# Substitutions in a minibinder against an Orbiliaceae Fido protein

The target was a Fido domain-containing protein from Orbiliaceae, and the binder was a 63-residue minibinder. Nothing was tested at the bench: all structures and effects on binding were computed.

Target sequence: MDHETLNFPLKLAAKSHQLPEFKSLVSGRTTTRHPSLYKSDPNSTDTLNDTYERAITLMIAIRSHCKYTPEEPLSQAIQTELINLIYGSNFIEYAGTDYTTTTAICTKLFNEYVSPEEILNTLQTTTTTTTTDENTSGTTTTAVDKKGGMEVIQHAKALTYFLQKFYIEEEPLTEFLILQTHRILCEGTTHSDGTPWQEWAGIYRTHEIAASSIPPTININPSRLQKKSIFIRATAVPKYMTDMVEDFKSLTGEAEIGNFDVIDPFEIAAWLCTRFVNIHPFADGNGRVCRILLSGVLMRYTGLVACIGDEGETDSTAGGGRDEYLGIVNKANKIFHDEDGEVDVEAQTSHVRLTELVVRKVLECAERLVEVVIKAGDVEGE

Starting design: MSREFHFGEGASDEMWKAFLDLVDAYDDMMIKGTEESREEFERLKKELIDKFPDLKLPLKILD

Predicted starting complex, target first:
Amino acid sequence: MDHETLNFPLKLAAKSHQLPEFKSLVSGRTTTRHPSLYKSDPNSTDTLNDTYERAITLMIAIRSHCKYTPEEPLSQAIQTELINLIYGSNFIEYAGTDYTTTTAICTKLFNEYVSPEEILNTLQTTTTTTTTDENTSGTTTTAVDKKGGMEVIQHAKALTYFLQKFYIEEEPLTEFLILQTHRILCEGTTHSDGTPWQEWAGIYRTHEIAASSIPPTININPSRLQKKSIFIRATAVPKYMTDMVEDFKSLTGEAEIGNFDVIDPFEIAAWLCTRFVNIHPFADGNGRVCRILLSGVLMRYTGLVACIGDEGETDSTAGGGRDEYLGIVNKANKIFHDEDGEVDVEAQTSHVRLTELVVRKVLECAERLVEVVIKAGDVEGE
Amino acid sequence: MSREFHFGEGASDEMWKAFLDLVDAYDDMMIKGTEESREEFERLKKELIDKFPDLKLPLKILD
């Protein structure tokens, strides 16, 4: 029930009509932004402040126009953002399907009363053009489509569950919400080592994990030749997760009392994602849960999302969306550990580079949405 | 293609340090590509497995 996908974009549109306008959330006044985040180097060709200012300007404009935007066109725009988010999040993990197939699955999930089995059967008969991701092909098309199709379905259900609880119902962030989100994400999917999902979904790991800093591709980017990623010891995971949700509550306290003009939602979203991914509390699925958490925080405090990785294979530059994101997250690992137990939450910096990426991706979302809300407003003769 | 190293439920500090040394040796092998670095990785891998044979969850290197 809490992860029911039918009409969910319409529910999000309806929620946005109920939300108050942003008041004096003007960059450069009373901001909690980390000093290193918005301080410009005079020699830089672009400043993060310019990107922040435009994102905030559009965020405010979209919120103001939403109440005049009919729910149907707004729902369609939101559905597109959710599809891009799910696609990119899966692509980062080389999970899921190509964009066309992801769109087809999510469109059915959001608009039709259908079972996962019915959706996957449709894939077998109507979609022979499942685009082979260079990094996921190697099995029969049918078998890969079913695995990837389930990954899309469960990502959509997990995202819906988290947004229903955290954004629509405005529940506080809790470990229970995170555990349940992970359970839904992984239900019915296969661990890379073949372990049944019942043994690890929604359950903190009890074994140790560390990761090579070398990217999973054969290309070695010199900017990524750094240290290994070290994750929190398994015995400490529960305490670190409890502390993380308590720290998040502290960072958002002004927003919980209706004072949105004193928090930096982009920084707080990136902080949460960076903390979560470096704790690495699950045996698998940590990256996708991280991006669901990121999306929930952004949706709740800005009404927007960051669709990281949504360029997929079409990024023609080295260090494109996926590679840039992974490089940022990998480099944050050392800073996370250097600051752990040494630096108060409000002075932590491991998330600074992720914040920059988040702001850029939120701006892209805002640019798409502002077109919708302005056009819809014009039709009604304002 | 997993690069994650999954090891031992209830790892001691000694096991943890040996585990991290193995991951470092893997990175060194991937960067240098020399026979020496490959031999060091395989040596440390064997040493880790031999030193802690009774672990509940044995060493896994996942794609």
């Amino acid at each position: 029930m809490d992860h029911e996908t039918l009409n969910f974009p319409l529910k999000l549109a309806a929620k946005s009509h109920q939300l108050p306008e942003f008041k004096s959330l003007v960059s450069g006044r009373t901001t909690t932004r980390h000093p290193s985040l918005y301080k410009s180097d005079p020699n830089s060709t672009d400043t993060l402040n310019d990107t922040y200012e435009r994102a905030i300007t559009l965020m405010i404009a979209i919120r103001s126009h939403c109440k005049y935007t009919p729910e149907e066109p707004l729902s369609q725009a939101i559905q597109t953002e959710l599809i891009n988010l799910i696609y990119g999040s899966n692509f980062i993990e080389y999970a899921g399907t190509d964009y066309t197939t992801t769109t087809a699955i999510c469109t059915k999930l959001f608009n039709e009363y259908v079972s996962p089995e019915e959706i996957l059967n449709t894939l077998q008969t109507t979609t022979t053009t499942t685009t082979t991701d260079e990094n996921t092909s190697g099995t029969t098309t049918t078998a890969v489509d079913k695995k990837g199709g389930m990954e899309v379905i469960q990502h959509a259900k997990a995202l819906t569950y988290f947004l229903q609880k955290f954004y629509i119902e405005e529940e506080p962030l809790t470990e229970f919400l995170i555990l349940q989100t992970h359970r839904i994400l992984c239900e019915g999917t296969t661990h890379s080592d073949g372990t049944p999902w019942q043994e690890w979904a929604g359950i903190y790991r009890t074994h140790e994990i560390a990761a090579s800093s070398i990217p999973p591709t054969i290309n070695i980017n010199p900017s990524r030749l750094q240290k290994k990623s070290i994750f929190i010891r398994a015995t400490a995971v529960p305490k670190y997760m409890t502390d993380m949700v308590e720290d998040f509550k502290s960072l958002t306290g002004e927003a919980e009392i209706g004072n949105f003009d004193v928090i930096d939602p982009f920084e707080i979203a990136a902080w949460l994602c960076t903390r979560f991914v470096n704790i690495h509390p699950f045996a698998d699925g940590n990256g996708r849960v991280c991006r669901i958490l990121l999306s929930g925080v952004l949706m709740r405090y800005t009404g927007l999302v960051a669709c990281i990785g949504d360029e997929g294979e079409t990024d023609s530059t080295a260090g494109g969306g996926r590679d840039e994101y992974l490089g940022i997250v990998n480099k944050a690992n050392k800073i996370f550990h250097d600051e752990d137990g040494e630096v108060d939450v409000e002075a932590q910096t491991s998330h600074v580079r992720l914040t920059e990426l988040v702001v850029r991706k939120v701006l892209e979302c805002a640019e798409r949405l502002v077109e919708v809300v302005i056009k819809a407003g014009d039709v009604e003769g304002e | 293609m997993s690069r994650e190293f999954h090891f031992g439920e209830g790892a001691s500090d000694e096991m943890w340090k040996a585990f991290l040394d193995l991951v470092d040796a893997y990175d060194d092998m991937m960067i240098k590509g020399t026979e020496e670095s490959r031999e060091e990785f395989e040596r440390l891998k064997k040493e880790l497995i031999d030193k802690f044979p009774d672990l509940k969850l044995p060493l896994k290197i996942l794609d």

The binder's first strand paired with a target strand, with backbone hydrogen bonds joining binder R3, F5 and F7 to target S212, A210 and E208, respectively. Between them, binder E4 and H6 hydrogen-bonded to target H280 and H207.

The binder's first helix covered the same target strand and nearby loops, using W16, F19, L20, V23, Y26, D27, M30 and I31. Binder D13 and D24 formed salt bridges with target R233 and K228. Near the binder's C-terminus, L57 rested against target H207, while K60 and L62 met target D193.

Each mutant was built on and compared with the parent, meaning the best design at that point.

## 1. Y26V

The prediction for Y26V was that binding went down. In the binder's first helix, Y26 had leaned against target S212, whereas the shorter valine made no lasting contact. Binder A11 and F19 also lost their packing against target E208, as did W16 against target I230, although binder F7 gained some against E208. The ring may have helped seat the whole helix, and valine is also a poorer helix former. Y26 was kept.

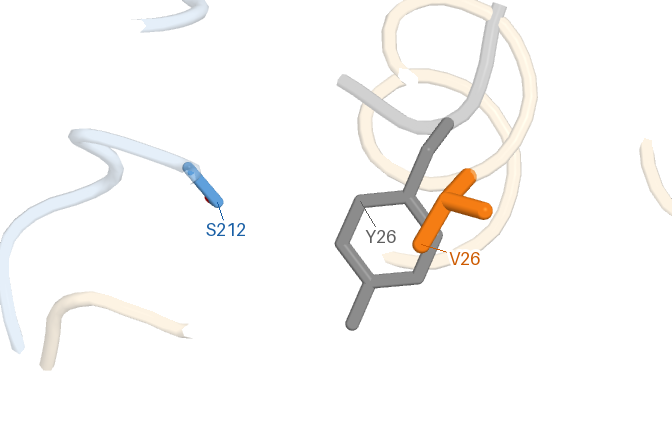
Y26V beside target S212, with the old side chain in gray, the new one in orange and target residues in blue. These views use one predicted model apiece and draw its polar contacts as dashes; the text counts only contacts that most of the models share.

## 2. R3K

R3K could be thought of as an upgrade to predicted binding. Both residues made the same backbone hydrogen bond from the binder's first strand to target S212, and both carry a positive charge. The only contact change was that binder I31 left target L225, so the contacts did not explain the gain. This mutant became the parent.

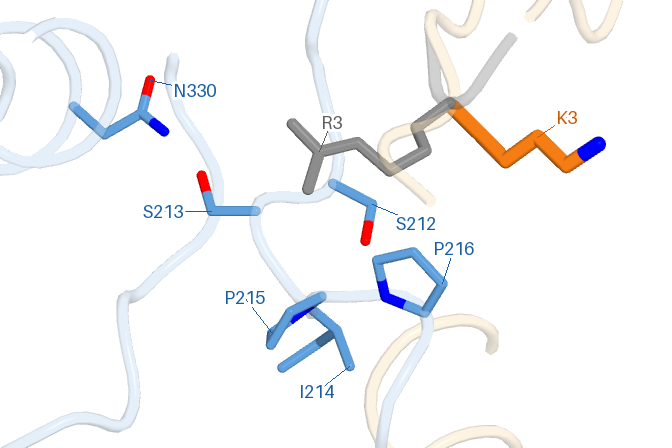
R3K with target S212 through P216 and N330.

## 3. S12D

The entry for S12D showed essentially no change from the parent in modelled binding. This binder loop position only grazed target R233, as either serine or aspartate. An acid near an arginine might have formed a salt bridge, but none appeared. Binder I31 regained target L225 without evident benefit, and S12 stayed.

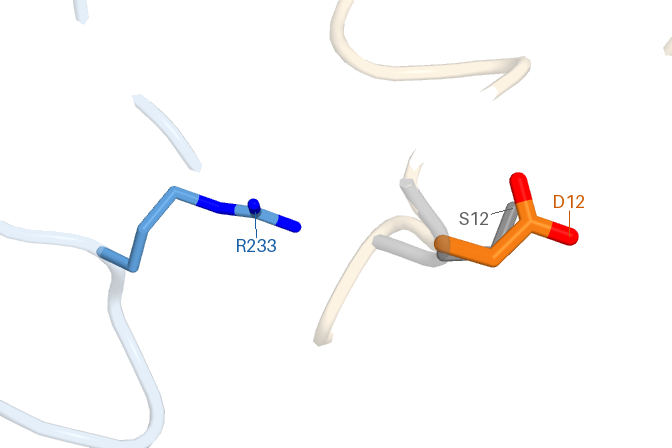
S12D near target R233.

## 4. F19V

F19V was likely a large setback, according to the prediction. From the binder's first helix, F19 had spanned target E208, I209 and A210. With valine there, the binder could not be placed reliably. A broad aromatic ring probably covered the paired strands in a way that a small branched side chain could not. The parent was retained.

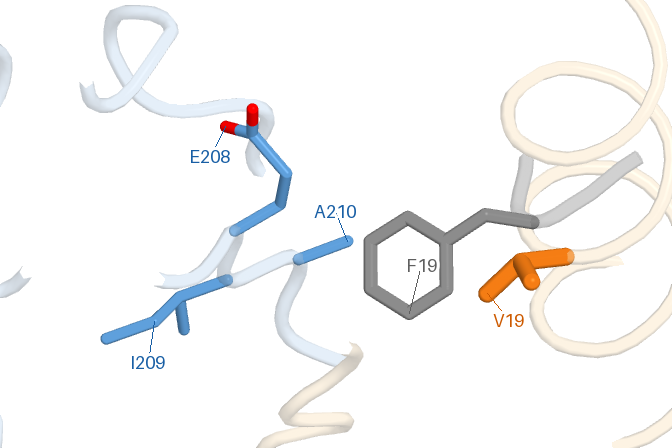
F19V with target E208, I209 and A210.

## 5. E4N and D13Y

Our model estimated that E4N with D13Y greatly diminished binding. Binder E4, on the first strand, had hydrogen-bonded to target H280, and binder D13, early in the helix, had paired with target R233. Neither replacement held a stable contact, and the binder sat in a different pose. The two acids may have helped orient it, but their separate shares could not be resolved. Neither substitution was kept.

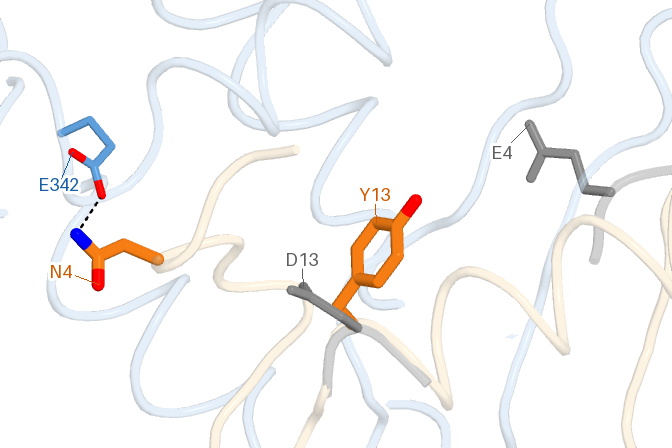
E4N and D13Y with target E342, the old binder overlaid on the new pose.

## 6. W16D

Relative to the parent, W16D was predicted to bind far worse. W16, in the binder's first helix, had nestled among target E208, I230 and R233, and the mutant gave no trustworthy pose. Aspartate removed a wide surface suited to isoleucine and to the aliphatic stems of charged residues. Its charge may also have been repelled by target E208. W16 remained.

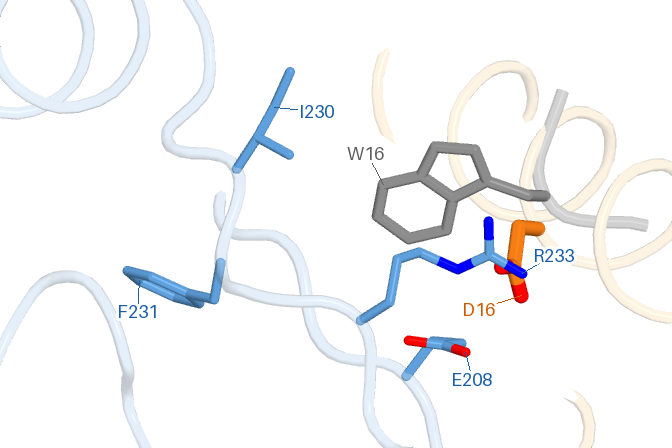
W16D overlaid on the parent's pose, with target E208, I230, F231 and R233.

## 7. L20R

The call for L20R was that predicted binding fell sharply. One helical turn beyond W16, binder L20 had lain against target K228 and I230. With arginine, the binder's placement became uncertain. A plausible reading was that this patch suited a compact nonpolar group, and that a long cation next to the target's lysine was unwelcome. The parent was unchanged.

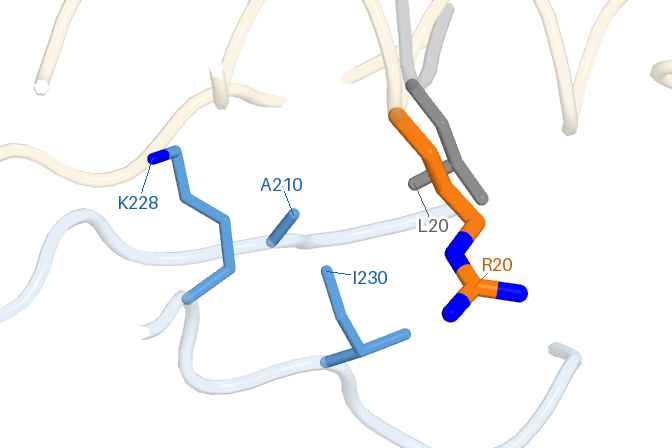
L20R with target A210, K228 and I230.

## 8. L57N

L57N counted as an upgrade to computed binding. In this binder loop, asparagine rested against target H207 just as leucine had, and binder I31 again reached target L225. That contact had also returned with S12D to no effect, so it was a weak explanation. A smaller polar residue may have suited the spot beside the histidine, though no new hydrogen bond to the target appeared. The new parent carried R3K and L57N.

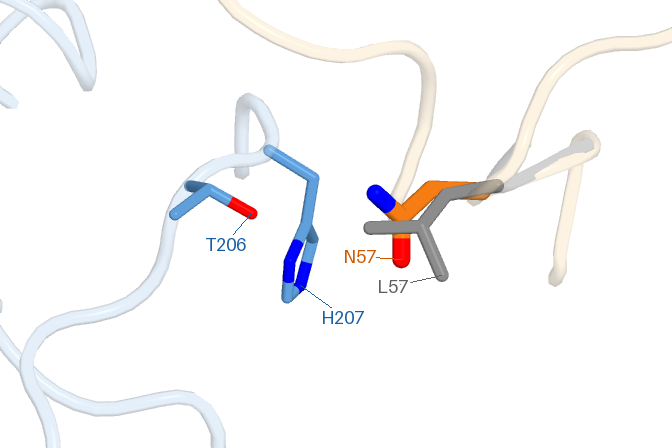
L57N beside target T206 and H207.

## 9. H6N and G8H

H6N with G8H was entered as a large predicted regression from the parent. On the binder's first strand, H6 had hydrogen-bonded to target H207 and pressed against both H207 and I209. Binder G8, in the following loop, had only brushed target T206, H207 and E208. The mutant had no dependable pose. Losing the ring at position 6, crowding the turn at position 8, or both could have been responsible. Both substitutions were dropped.

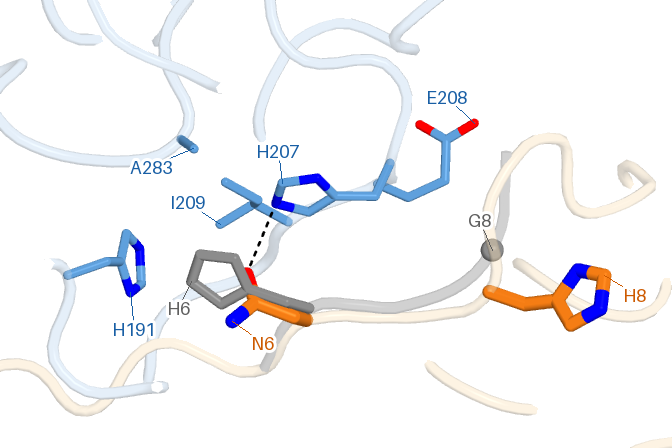
H6N and G8H with target H191, H207, E208, I209 and A283.

## 10. G8L and D28S

G8L with D28S was likely a major setback for modelled binding. Leucine in the binder loop merely skimmed target H207 and E208, and helix position 28 had no persistent target contact in either form. Binder F19 lost its contact with target E208 and binder N57 left target H207, while binder D27 gained packing against target S212.

Both mutants that replaced G8 had fared badly, consistent with a turn that needed glycine's flexibility. Each carried a second substitution, however, so this remained an inference. The parent stood.

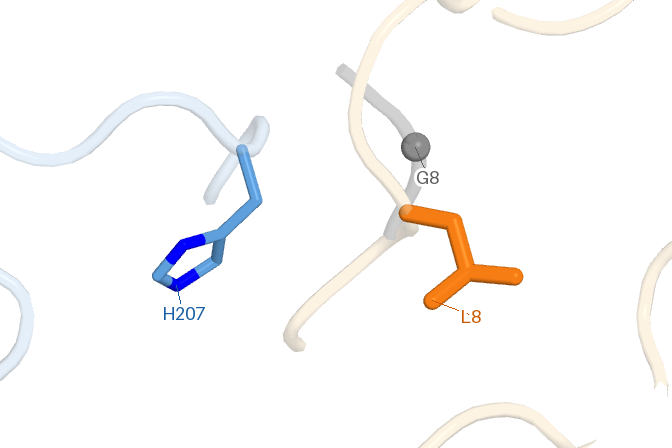
G8L near target H207.

## 11. A11S and F52W

Our model estimated that A11S with F52W boosted binding. Binder A11, in the loop before the first helix, had touched target E208 and made a backbone hydrogen bond to target R233. Serine kept both contacts and added backbone and side-chain hydrogen bonds to E208, whose carboxylate is a natural partner for a hydroxyl. Binder loop position 52 had no regular contact with the target as either residue. This mutant alone could not apportion the gain, and both substitutions passed into the parent.

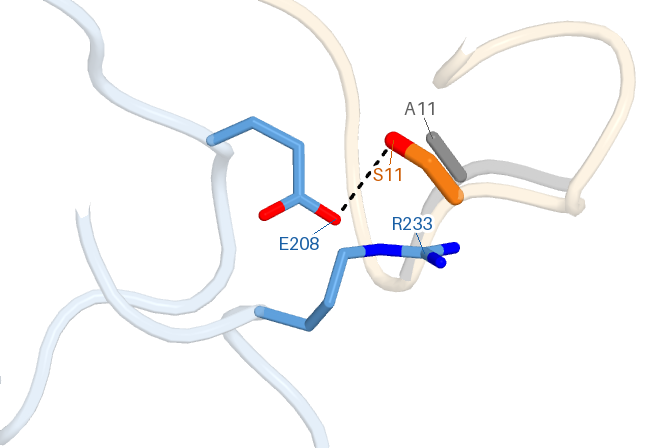
A11S with target E208 and R233.

## 12. D27R

Compared with the parent, D27R was expected to bind much worse. D27, in the binder's first helix, had hydrogen-bonded to target S212 and sat against target I214. No convincing pose emerged with arginine. The substitution exchanged a short hydrogen-bond acceptor for a bulky cation, which may have fitted poorly near target K227 and K228. D27 was kept.

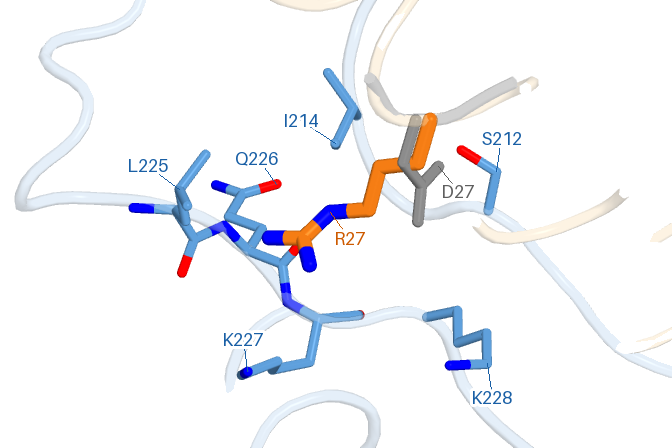
D27R overlaid on the parent's pose, with target S212, I214 and L225 through K228.

## 13. K3Y and G10E

For K3Y with G10E, the call was a steep drop in predicted binding. Tyrosine preserved the binder strand's backbone bond to target S212. In the binder loop, G10 had made a backbone hydrogen bond to target T206, but glutamate lost it and lay against target T235 instead. Binder S11 gained a further hydrogen bond to target R233. A distorted glycine-rich turn seemed a reasonable explanation, although a cost from K3Y could not be excluded. Neither was carried forward.

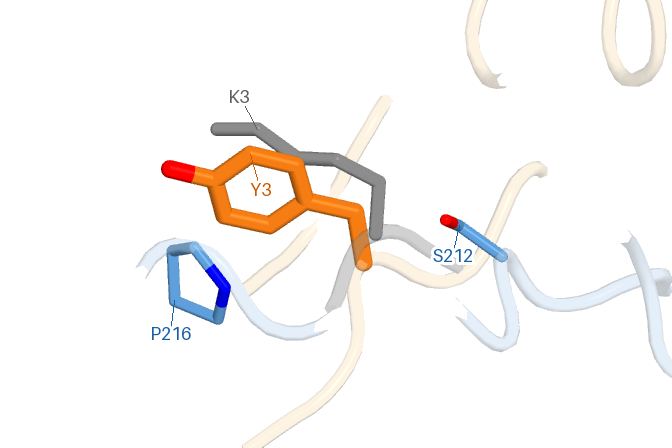
K3Y with target S212 and P216.

## 14. L62S

L62S was best read as a downgrade to modelled binding. In the parent, L62 on the binder's second strand made only glancing contact with target H191 and S192. Serine held no stable contact, while binder D27 gained packing against target S212. These small changes explained little, though leucine may have helped support the binder's own fold. L62 stayed.

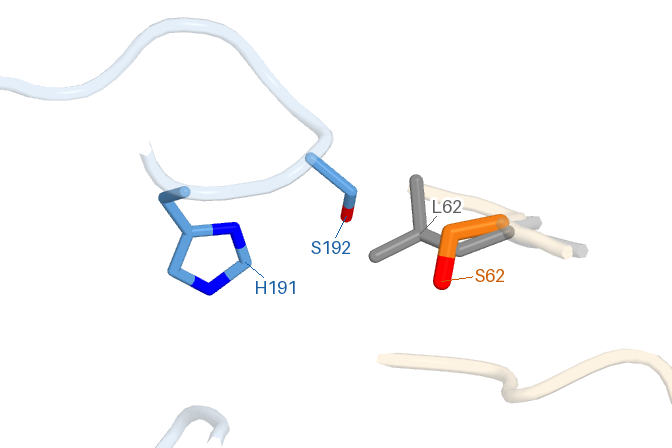
L62S near target H191 and S192.

## 15. S11A

The entry for S11A put predicted binding about level with the parent. Restoring alanine in the binder loop removed both hydrogen bonds to target E208, leaving the packing there and the backbone bond to target R233. Those extra bonds therefore seemed to add little. Because W52 was still present, the result pointed to F52W as the likelier source of the gain in mutant 11, for reasons the contacts did not reveal. The parent kept S11.

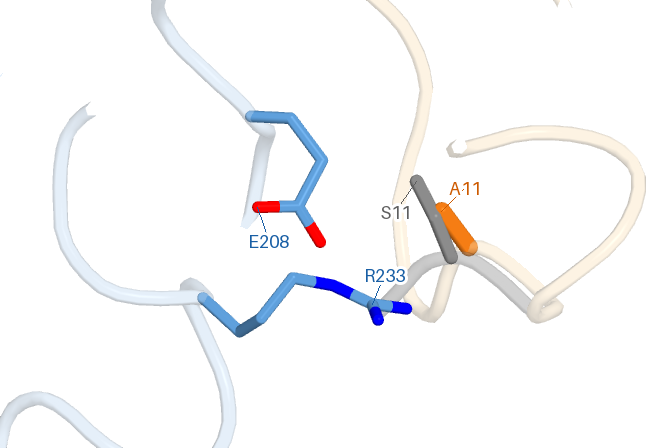
S11A with target E208 and R233.

## The resulting design

The best design was mutant 11, which carried R3K, A11S, F52W and L57N. It was predicted to bind far better than the start, and its interface was modelled with confidence.

Final design: MSKEFHFGEGSSDEMWKAFLDLVDAYDDMMIKGTEESREEFERLKKELIDKWPDLKNPLKILD

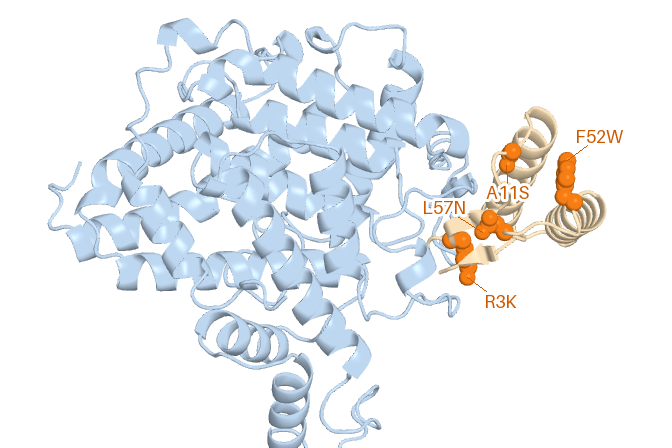
The whole final complex, with the target in pale blue, the binder in pale orange and side chains that differ from the start as orange spheres.

## What this target wants from a binder

The predictions favored a binder strand paired with target E208 to S212, covered by a helix with large nonpolar side chains. The clearest preferences were binder W16 against target E208, I230 and R233, F19 over the target strand, and L20 against target K228 and I230. Near target S212, they favored a short acid at binder position 27 and, less strongly, an aromatic ring at 26.

They also favored keeping binder E4, H6 and D13 as polar partners for target H280, H207 and R233, along with glycines at binder positions 8 and 10, although that evidence came only from double mutants. Elsewhere in the binder, K3, N57, L62 and probably W52 were preferred without a clear explanation from contacts. Position 11 accepted alanine or serine, and position 12 serine or aspartate.

The changes to avoid, by these predictions, were shrinking the binder helix's interface aromatics, putting an acid at 16 or arginine at 20 or 27, and probably adding bulk to the glycine turn.